# Side-chain swaps in a minibinder against a Vagococcus DUF1836 protein

The target was a DUF1836 domain-containing protein from Vagococcus: MDRQKTSWQTDLREIHLPRWSELPDIELYMDQLVTLVERYTAPFKVDQTGDSLLTSSMVNNYVKQKLIPAPQKKKYEKRHLARLIIITILKQAFDISIVQAGIKWQMETSDYRYAYDQFCTQMEDTIQLFLGAEDVVKFEIDVADLDFRPIQMATIALTSKLVTEKSLNILTHVENTQSKGEI

The starting minibinder was: MTEEERLERELRRLQGELDRYMARLVAGGLSLAEYRETRRAYFEVYREYLRVRRRLKAVRRAQ

Structure prediction before any mutation:
Amino acid sequence: MDRQKTSWQTDLREIHLPRWSELPDIELYMDQLVTLVERYTAPFKVDQTGDSLLTSSMVNNYVKQKLIPAPQKKKYEKRHLARLIIITILKQAFDISIVQAGIKWQMETSDYRYAYDQFCTQMEDTIQLFLGAEDVVKFEIDVADLDFRPIQMATIALTSKLVTEKSLNILTHVENTQSKGEI
Amino acid sequence: MTEEERLERELRRLQGELDRYMARLVAGGLSLAEYRETRRAYFEVYREYLRVRRRLKAVRRAQ
Repeated sequence: MDRQKTSWQTDLREIHLPRWSELPDIELYMDQLVTLVERYTAPFKVDQTGDSLLTSSMVNNYVKQKLIPAPQKKKYEKRHLARLIIITILKQAFDISIVQAGIKWQMETSDYRYAYDQFCTQMEDTIQLFLGAEDVVKFEIDVADLDFRPIQMATIALTSKLVTEKSLNILTHVENTQSKGEI
Repeated sequence: MTEEERLERELRRLQGELDRYMARLVAGGLSLAEYRETRRAYFEVYREYLRVRRRLKAVRRAQ
């Protein structure tokens, strides 16, 4: 049974980031919002016993920094949920200032729904490239298309960082909190 | 028809294609080969969507 226990590699290979059409189309209070984002982003957490990837304090700070729209009557919507999923994932590898620049860029280049679905798809593609079953897919970076370079490089960095940390955590039993500042 | 109207029509067509490809990816049940081809096709539609959107913005700015 232990050899058949789901490994972190299997968890990542089987990851499904909810696309826009799969997100609940209801109004959410803060605690519901945070709970959903944590569930959707759980595979990106290196140490499951560590700190939450998203807290209500972080959400409030993101509103203050204009990374997400303000809630209406303390309620959040599908667009807040989608944006927080992306922010929570990107923050695992990038400082908030870089995340903010990426959001600004996305708002200038594409409609939000399609940009969100493209990010989810690109993130999953990159994970499959690194951890996919038996077939090695060539890793192609379209350096001539500046619309794609930032998202492709961001998902590569995220995946590389996560695989490194997961691998080292198993091999050395080192909790991710001790190595957080070195990346 | 104007260039703007032509581009708007093309953008709507591409958005419909994006929606259809994404629905297939989300529904599951694809073989590995089918999944890869659908992903590749989706990426190509998304690339064209960005190109058409950029051209539409340029045309609107010139008018």

All structures and binding effects here were predicted rather than measured, and they may be mistaken.

## 1. R54S

With R54S, the binder was predicted to grip the target far worse than the starting design, which served as the baseline. R54, on binder helix 2, had formed a salt bridge with target D147. Serine is uncharged and much shorter, and the mutant could not be placed on the target with confidence. Lost reach or lost charge might have been responsible, but this swap could not separate them. R54 stayed.

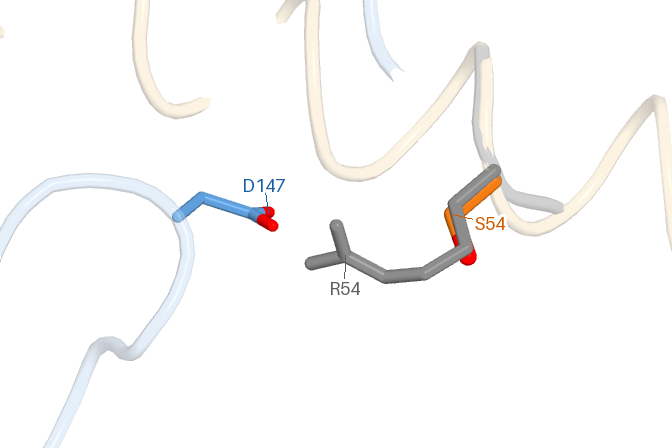
R54S overlaid on the baseline pose near target D147, with the old side chain gray, the new one orange and the target's residues blue. Only one of the repeated predictions is pictured each time, with dashes for its possible hydrogen bonds; the description keeps to bonds found in a majority of the models.

## 2. R47L

Computed against the baseline, R47L was strongly negative for binding. On helix 2, R47 had paired with target D142 and D145 while resting against target F148. No reliable binding arrangement emerged for the mutant. Leucine might suit an aromatic ring, but it offers nothing to the neighboring carboxylates, a likely reason for the drop. The swap was discarded.

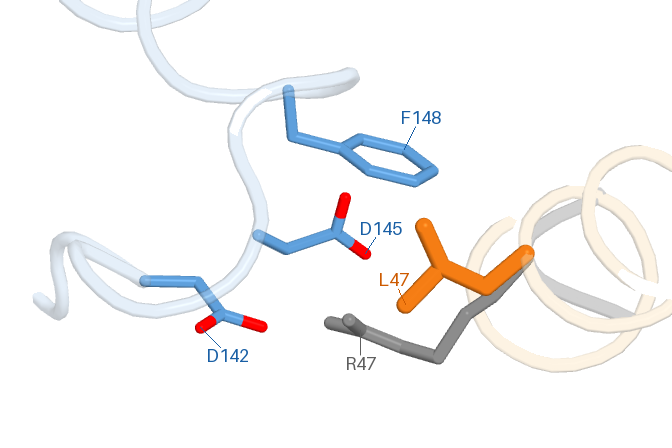
R47L overlaid on the baseline pose, with target D142, D145 and F148.

## 3. R36A, F43L and R53F

Against the target, the mutant combining R36A, F43L and R53F was predicted to perform better than the baseline. All three swaps lay on helix 2. R36 had only grazed target D135, whereas A36 settled against target V137, and nearby binder L32 picked up the D135 contact. L43 met target F148, as phenylalanine had.

F53 gave up arginine's salt bridge to target D111 and hydrogen bond to the target T109 backbone, instead lying across target T109, S110 and D111. A flat ring can cover even a fairly polar surface, but no single swap could be credited here. This mutant became the baseline.

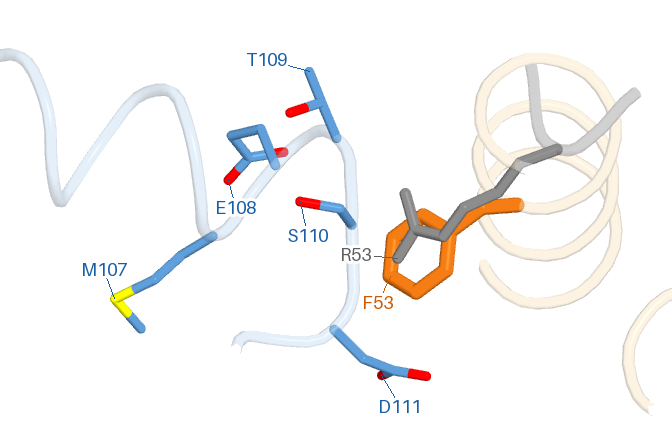
R53F beside target M107, E108, T109, S110 and D111.

## 4. R47K

Applied to the baseline, R47K was roughly neutral for predicted binding. Lysine kept the contact with target F148 but lost the salt bridge to target D145. Elsewhere, binder R39 gained contact with target T121, and binder Y42 lost its hydrogen bond to target Q118. Unlike leucine, lysine is long and positive, which may have been enough beside this acidic loop. With no clear gain, R47 was retained.

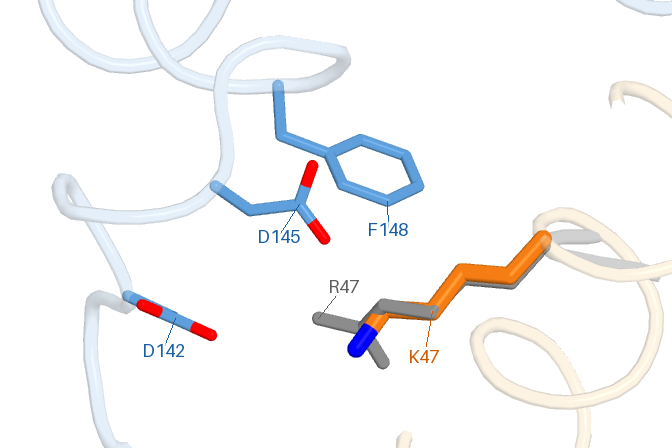
R47K with target D142, D145 and F148.

## 5. Q15E, R39H and L50Q

Computationally, the binder carrying Q15E, R39H and L50Q bound less favorably than the baseline. On helix 1, E15 still touched target Y114 but lost glutamine's hydrogen bond to target D111, bringing like charges close. On helix 2, H39 lay against target T121 and D125, without arginine's salt bridge to D125 or contact with target F139. Q50 only brushed target T109 and D147, where leucine had packed against D147.

Poorer pairing with the target's aspartates was a plausible cause, although the combination hid each swap's share. The baseline stood.

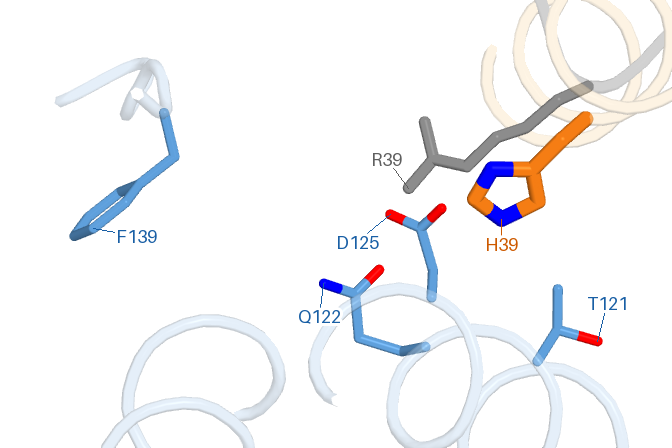
R39H with target T121, Q122, D125 and F139.

## 6. Y49I

With Y49I, the binder's predicted grip was much weaker. Y49, on helix 2, had nestled against target S110 and Y114 and hydrogen-bonded to both the backbone and side chain of target D111. Isoleucine found no lasting contact, and binder Q15 also lost its bond to D111. The site appeared to need tyrosine's combination of a ring for packing and a hydroxyl for bonding. Y49 was kept.

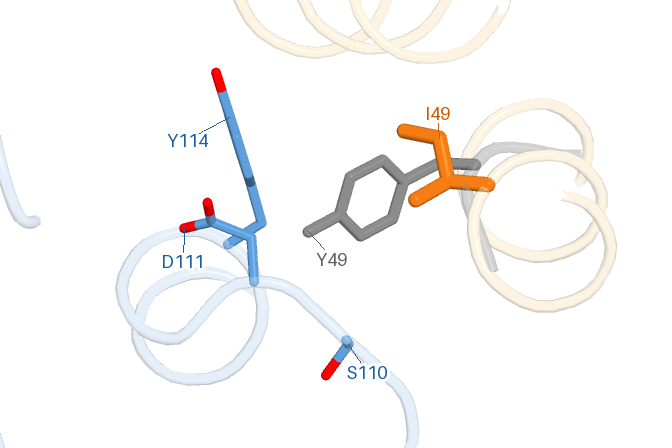
Y49I with target S110, D111 and Y114.

## 7. L50Q

Against the target, the L50Q mutant was predicted to outperform the baseline. Leucine's packing against target D147 gave way to glancing contact with target T109 and D147, while binder F53 gained contact with target E108. An amide may suit these polar surroundings better than a hydrocarbon, though the contacts explained little.

Because L50Q helped alone on the same baseline, the decline in mutant 5 probably came from Q15E, R39H or both. L50Q was carried forward.

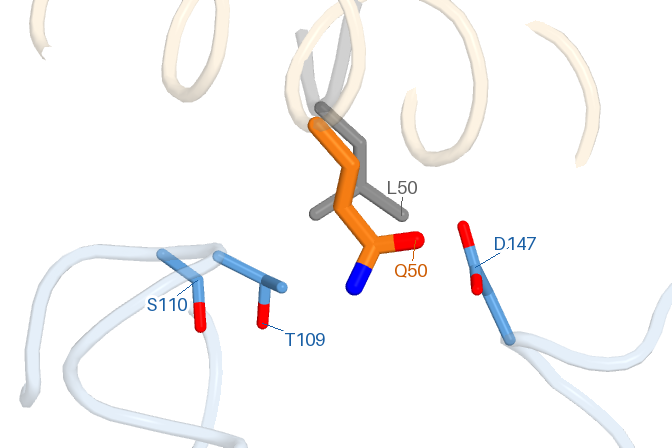
L50Q with target T109, S110 and D147.

## 8. Y35H, Y42H and F53E

For Y35H, Y42H and F53E together, the computed effect on binding was sharply negative. Along helix 2 of the baseline, Y35 had hydrogen-bonded to target D125 and touched target V137, Y42 had leaned on target Q118, and F53 had covered target E108 through D111.

The mutant's placement was too uncertain to read contacts from. The smaller histidines may have covered less surface, and E53 may have been repelled by target E108 and D111. None of the swaps was kept.

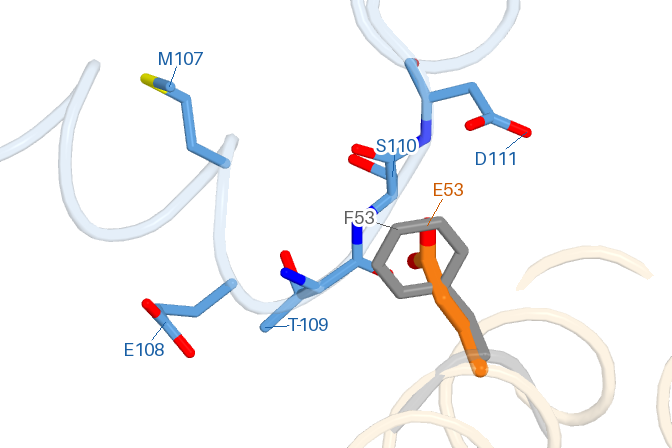
F53E overlaid on the baseline pose, beside target M107 through D111.

## 9. Y35W, L43P and F53L

Applied to the baseline, Y35W, L43P and F53L heavily disfavored predicted binding. The resulting complex could not be modelled confidently, leaving several suspects. Tryptophan is bulkier than Y35 and lacks its hydroxyl for bonding to target D125. Proline, replacing the leucine against target F148, could have distorted helix 2, since it cannot donate a backbone hydrogen bond. L53 offers less flat surface to target E108 through D111. The baseline was unchanged.

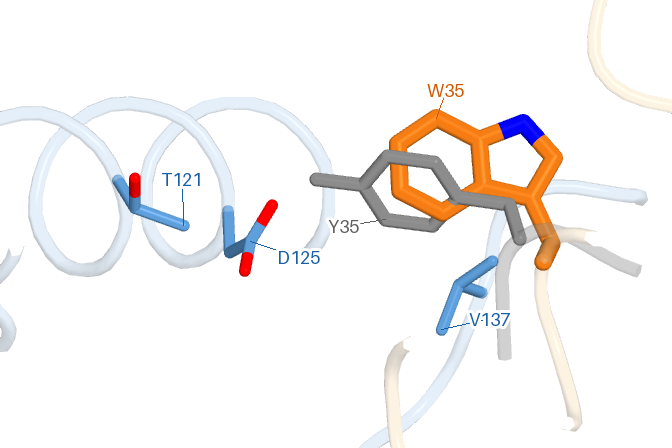
Y35W overlaid on the baseline pose, with target T121, D125 and V137.

## 10. D19Y

Computationally, the binder carrying D19Y bound far less favorably than the baseline. D19, on helix 1, had made a salt bridge with target R113 and a hydrogen bond to target Y114. Tyrosine lost these, although it still touched Y114 and bonded to target D117. Binder M22 shifted from target R19 and D117 to target Y114, Q118 and T121, and binder Q15 let go of target D111.

The large ring seemed to have displaced helix 1, and the new contacts apparently did not repay the loss. D19 stayed.

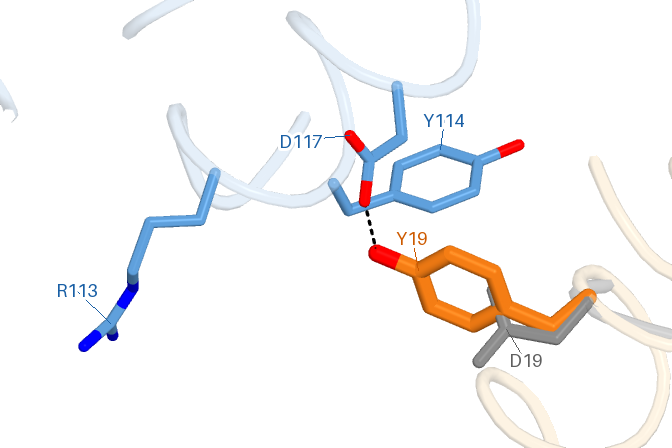
D19Y, with the baseline binder overlaid on the mutant's pose, near target R113, Y114 and D117.

## 11. R54Q

With R54Q, the binder was expected to grip the target about as well as the baseline. Glutamine lost the salt bridge to target D147 but still rested on target T109. Binder Q50 also settled onto T109, and binder Y46 gained a hydrogen bond to the target Y114 backbone.

The charge therefore looked dispensable here. Serine may simply have been too short in mutant 1, although that swap was made on a different baseline. R54 was retained.

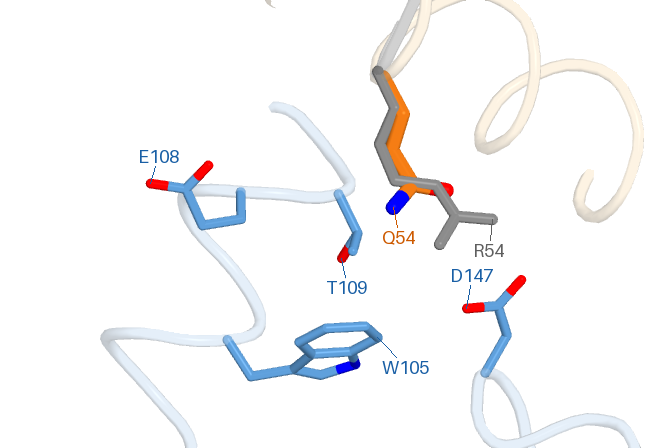
R54Q with target W105, E108, T109 and D147.

## 12. R47N

Computed against the baseline, R47N came out negative for binding. Arginine's salt bridge to target D145 dwindled to a faint touch, and a new hydrogen bond from binder Q50 to target T109 apparently did not compensate. Taken with leucine and lysine, asparagine suggested that this position preferred length and positive charge, with polarity alone only a partial substitute. The swap was dropped.

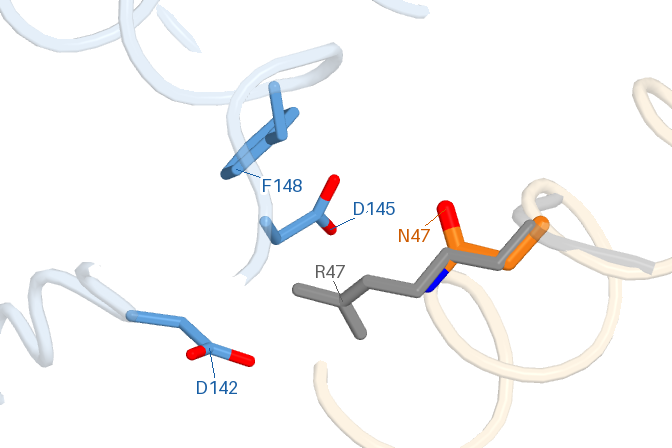
R47N with target D142, D145 and F148.

## 13. L43F

Against the target, the L43F mutant performed better than the baseline in the predictions. Leucine had reached only target F148, while the restored phenylalanine also met target Q118. Binder Y42 and Y46 gained hydrogen bonds to the backbones of target Q118 and Y114, respectively, and binder R47 added a salt bridge to target D147.

The larger ring probably seated helix 2 more snugly. This also suggested that mutant 3 owed its gain to R36A, R53F or both. L43F joined the baseline.

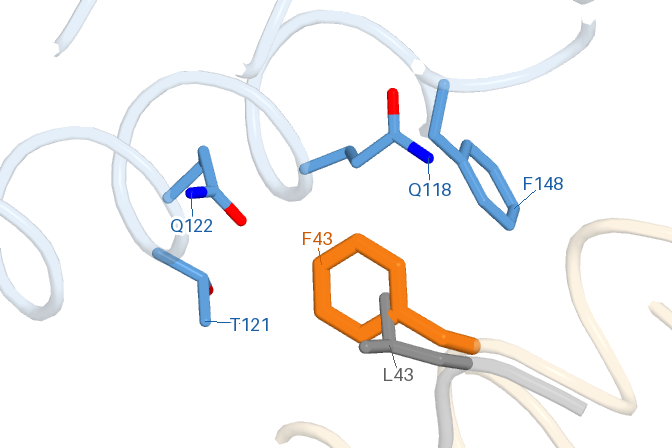
L43F with target Q118, T121, Q122 and F148.

## 14. R39H, F53E and K57E

Applied together, R39H, F53E and K57E were predicted to disfavor binding severely. In the baseline, R39 had engaged target Q122, D125 and F139, and F53 had covered target E108 through D111. K57, farther along helix 2, had bonded to the target M107 backbone and paired with target E108.

The mutant yielded no trustworthy pose. All three swaps made the binder less positive opposite acidic residues, so charge mismatch was a reasonable inference. None was adopted.

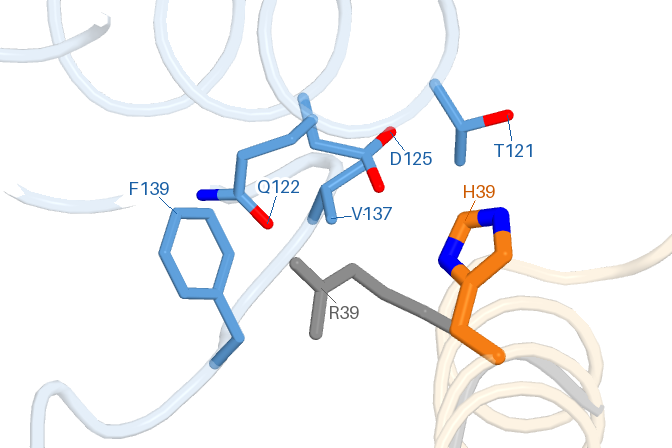
R39H overlaid on the baseline pose, with target T121, Q122, D125, V137 and F139.

## 15. Y35F, R39K and R47K

Computationally, the binder carrying Y35F, R39K and R47K bound less well than the baseline. Lacking the hydroxyl, F35 lost the hydrogen bond to target D125 and held no consistent contact. K39 preserved the salt bridge to D125 but no longer reached target Q122 or F139. K47 paired with target D142 in place of D145 and D147.

R47K alone had been about neutral on an earlier baseline, which pointed tentatively to the other swaps, conservative though they looked. The baseline was kept.

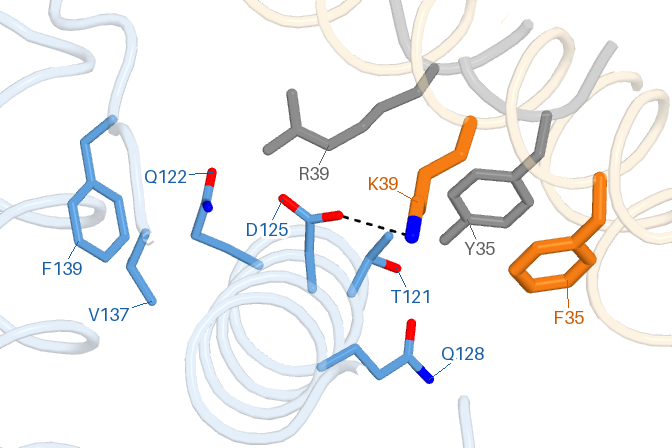
R39K and Y35F with target T121, Q122, D125, Q128, V137 and F139.

## The final design and what the predictions favored

The best design was mutant 13, which differed from the start by R36A, L50Q and R53F. It had a confidently modelled interface and was predicted to bind far better than the starting design.

Its sequence was: MTEEERLERELRRLQGELDRYMARLVAGGLSLAEYAETRRAYFEVYREYQRVFRRLKAVRRAQ

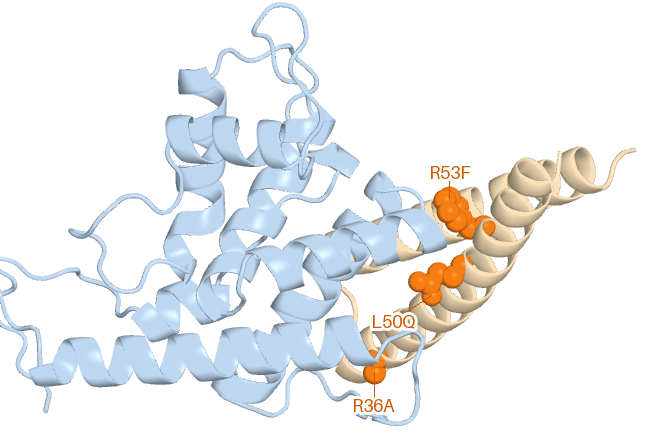
The final complex, with the target pale blue, the binder pale orange and the side chains from R36A, L50Q and R53F as orange spheres.

The predictions favored an aromatic face on binder helix 2. Single swaps supported tyrosine at 49, against target S110, D111 and Y114, and phenylalanine at 43, against target Q118 and F148. Binder Y35, Y42 and F53 extended that face but were changed only in combinations, and Y46 was never varied.

Around those rings, the predictions preferred long, positive binder side chains facing target acids, most clearly at 47 and more tentatively at 39 and 57. Position 54 accepted arginine or glutamine, and 50 did better with glutamine than leucine. On helix 1, aspartate at 19 suited target R113 and Y114, while binder Q15 supplied a hydrogen bond to target D111.

The changes to avoid, by these predictions, were a short or greasy residue at 47, serine at 54, a bulky ring at 19 and loss of the tyrosine at 49. Acidic residues facing target E108 or D111, and proline within helix 2, also looked unfavorable, although that evidence came only from combined swaps.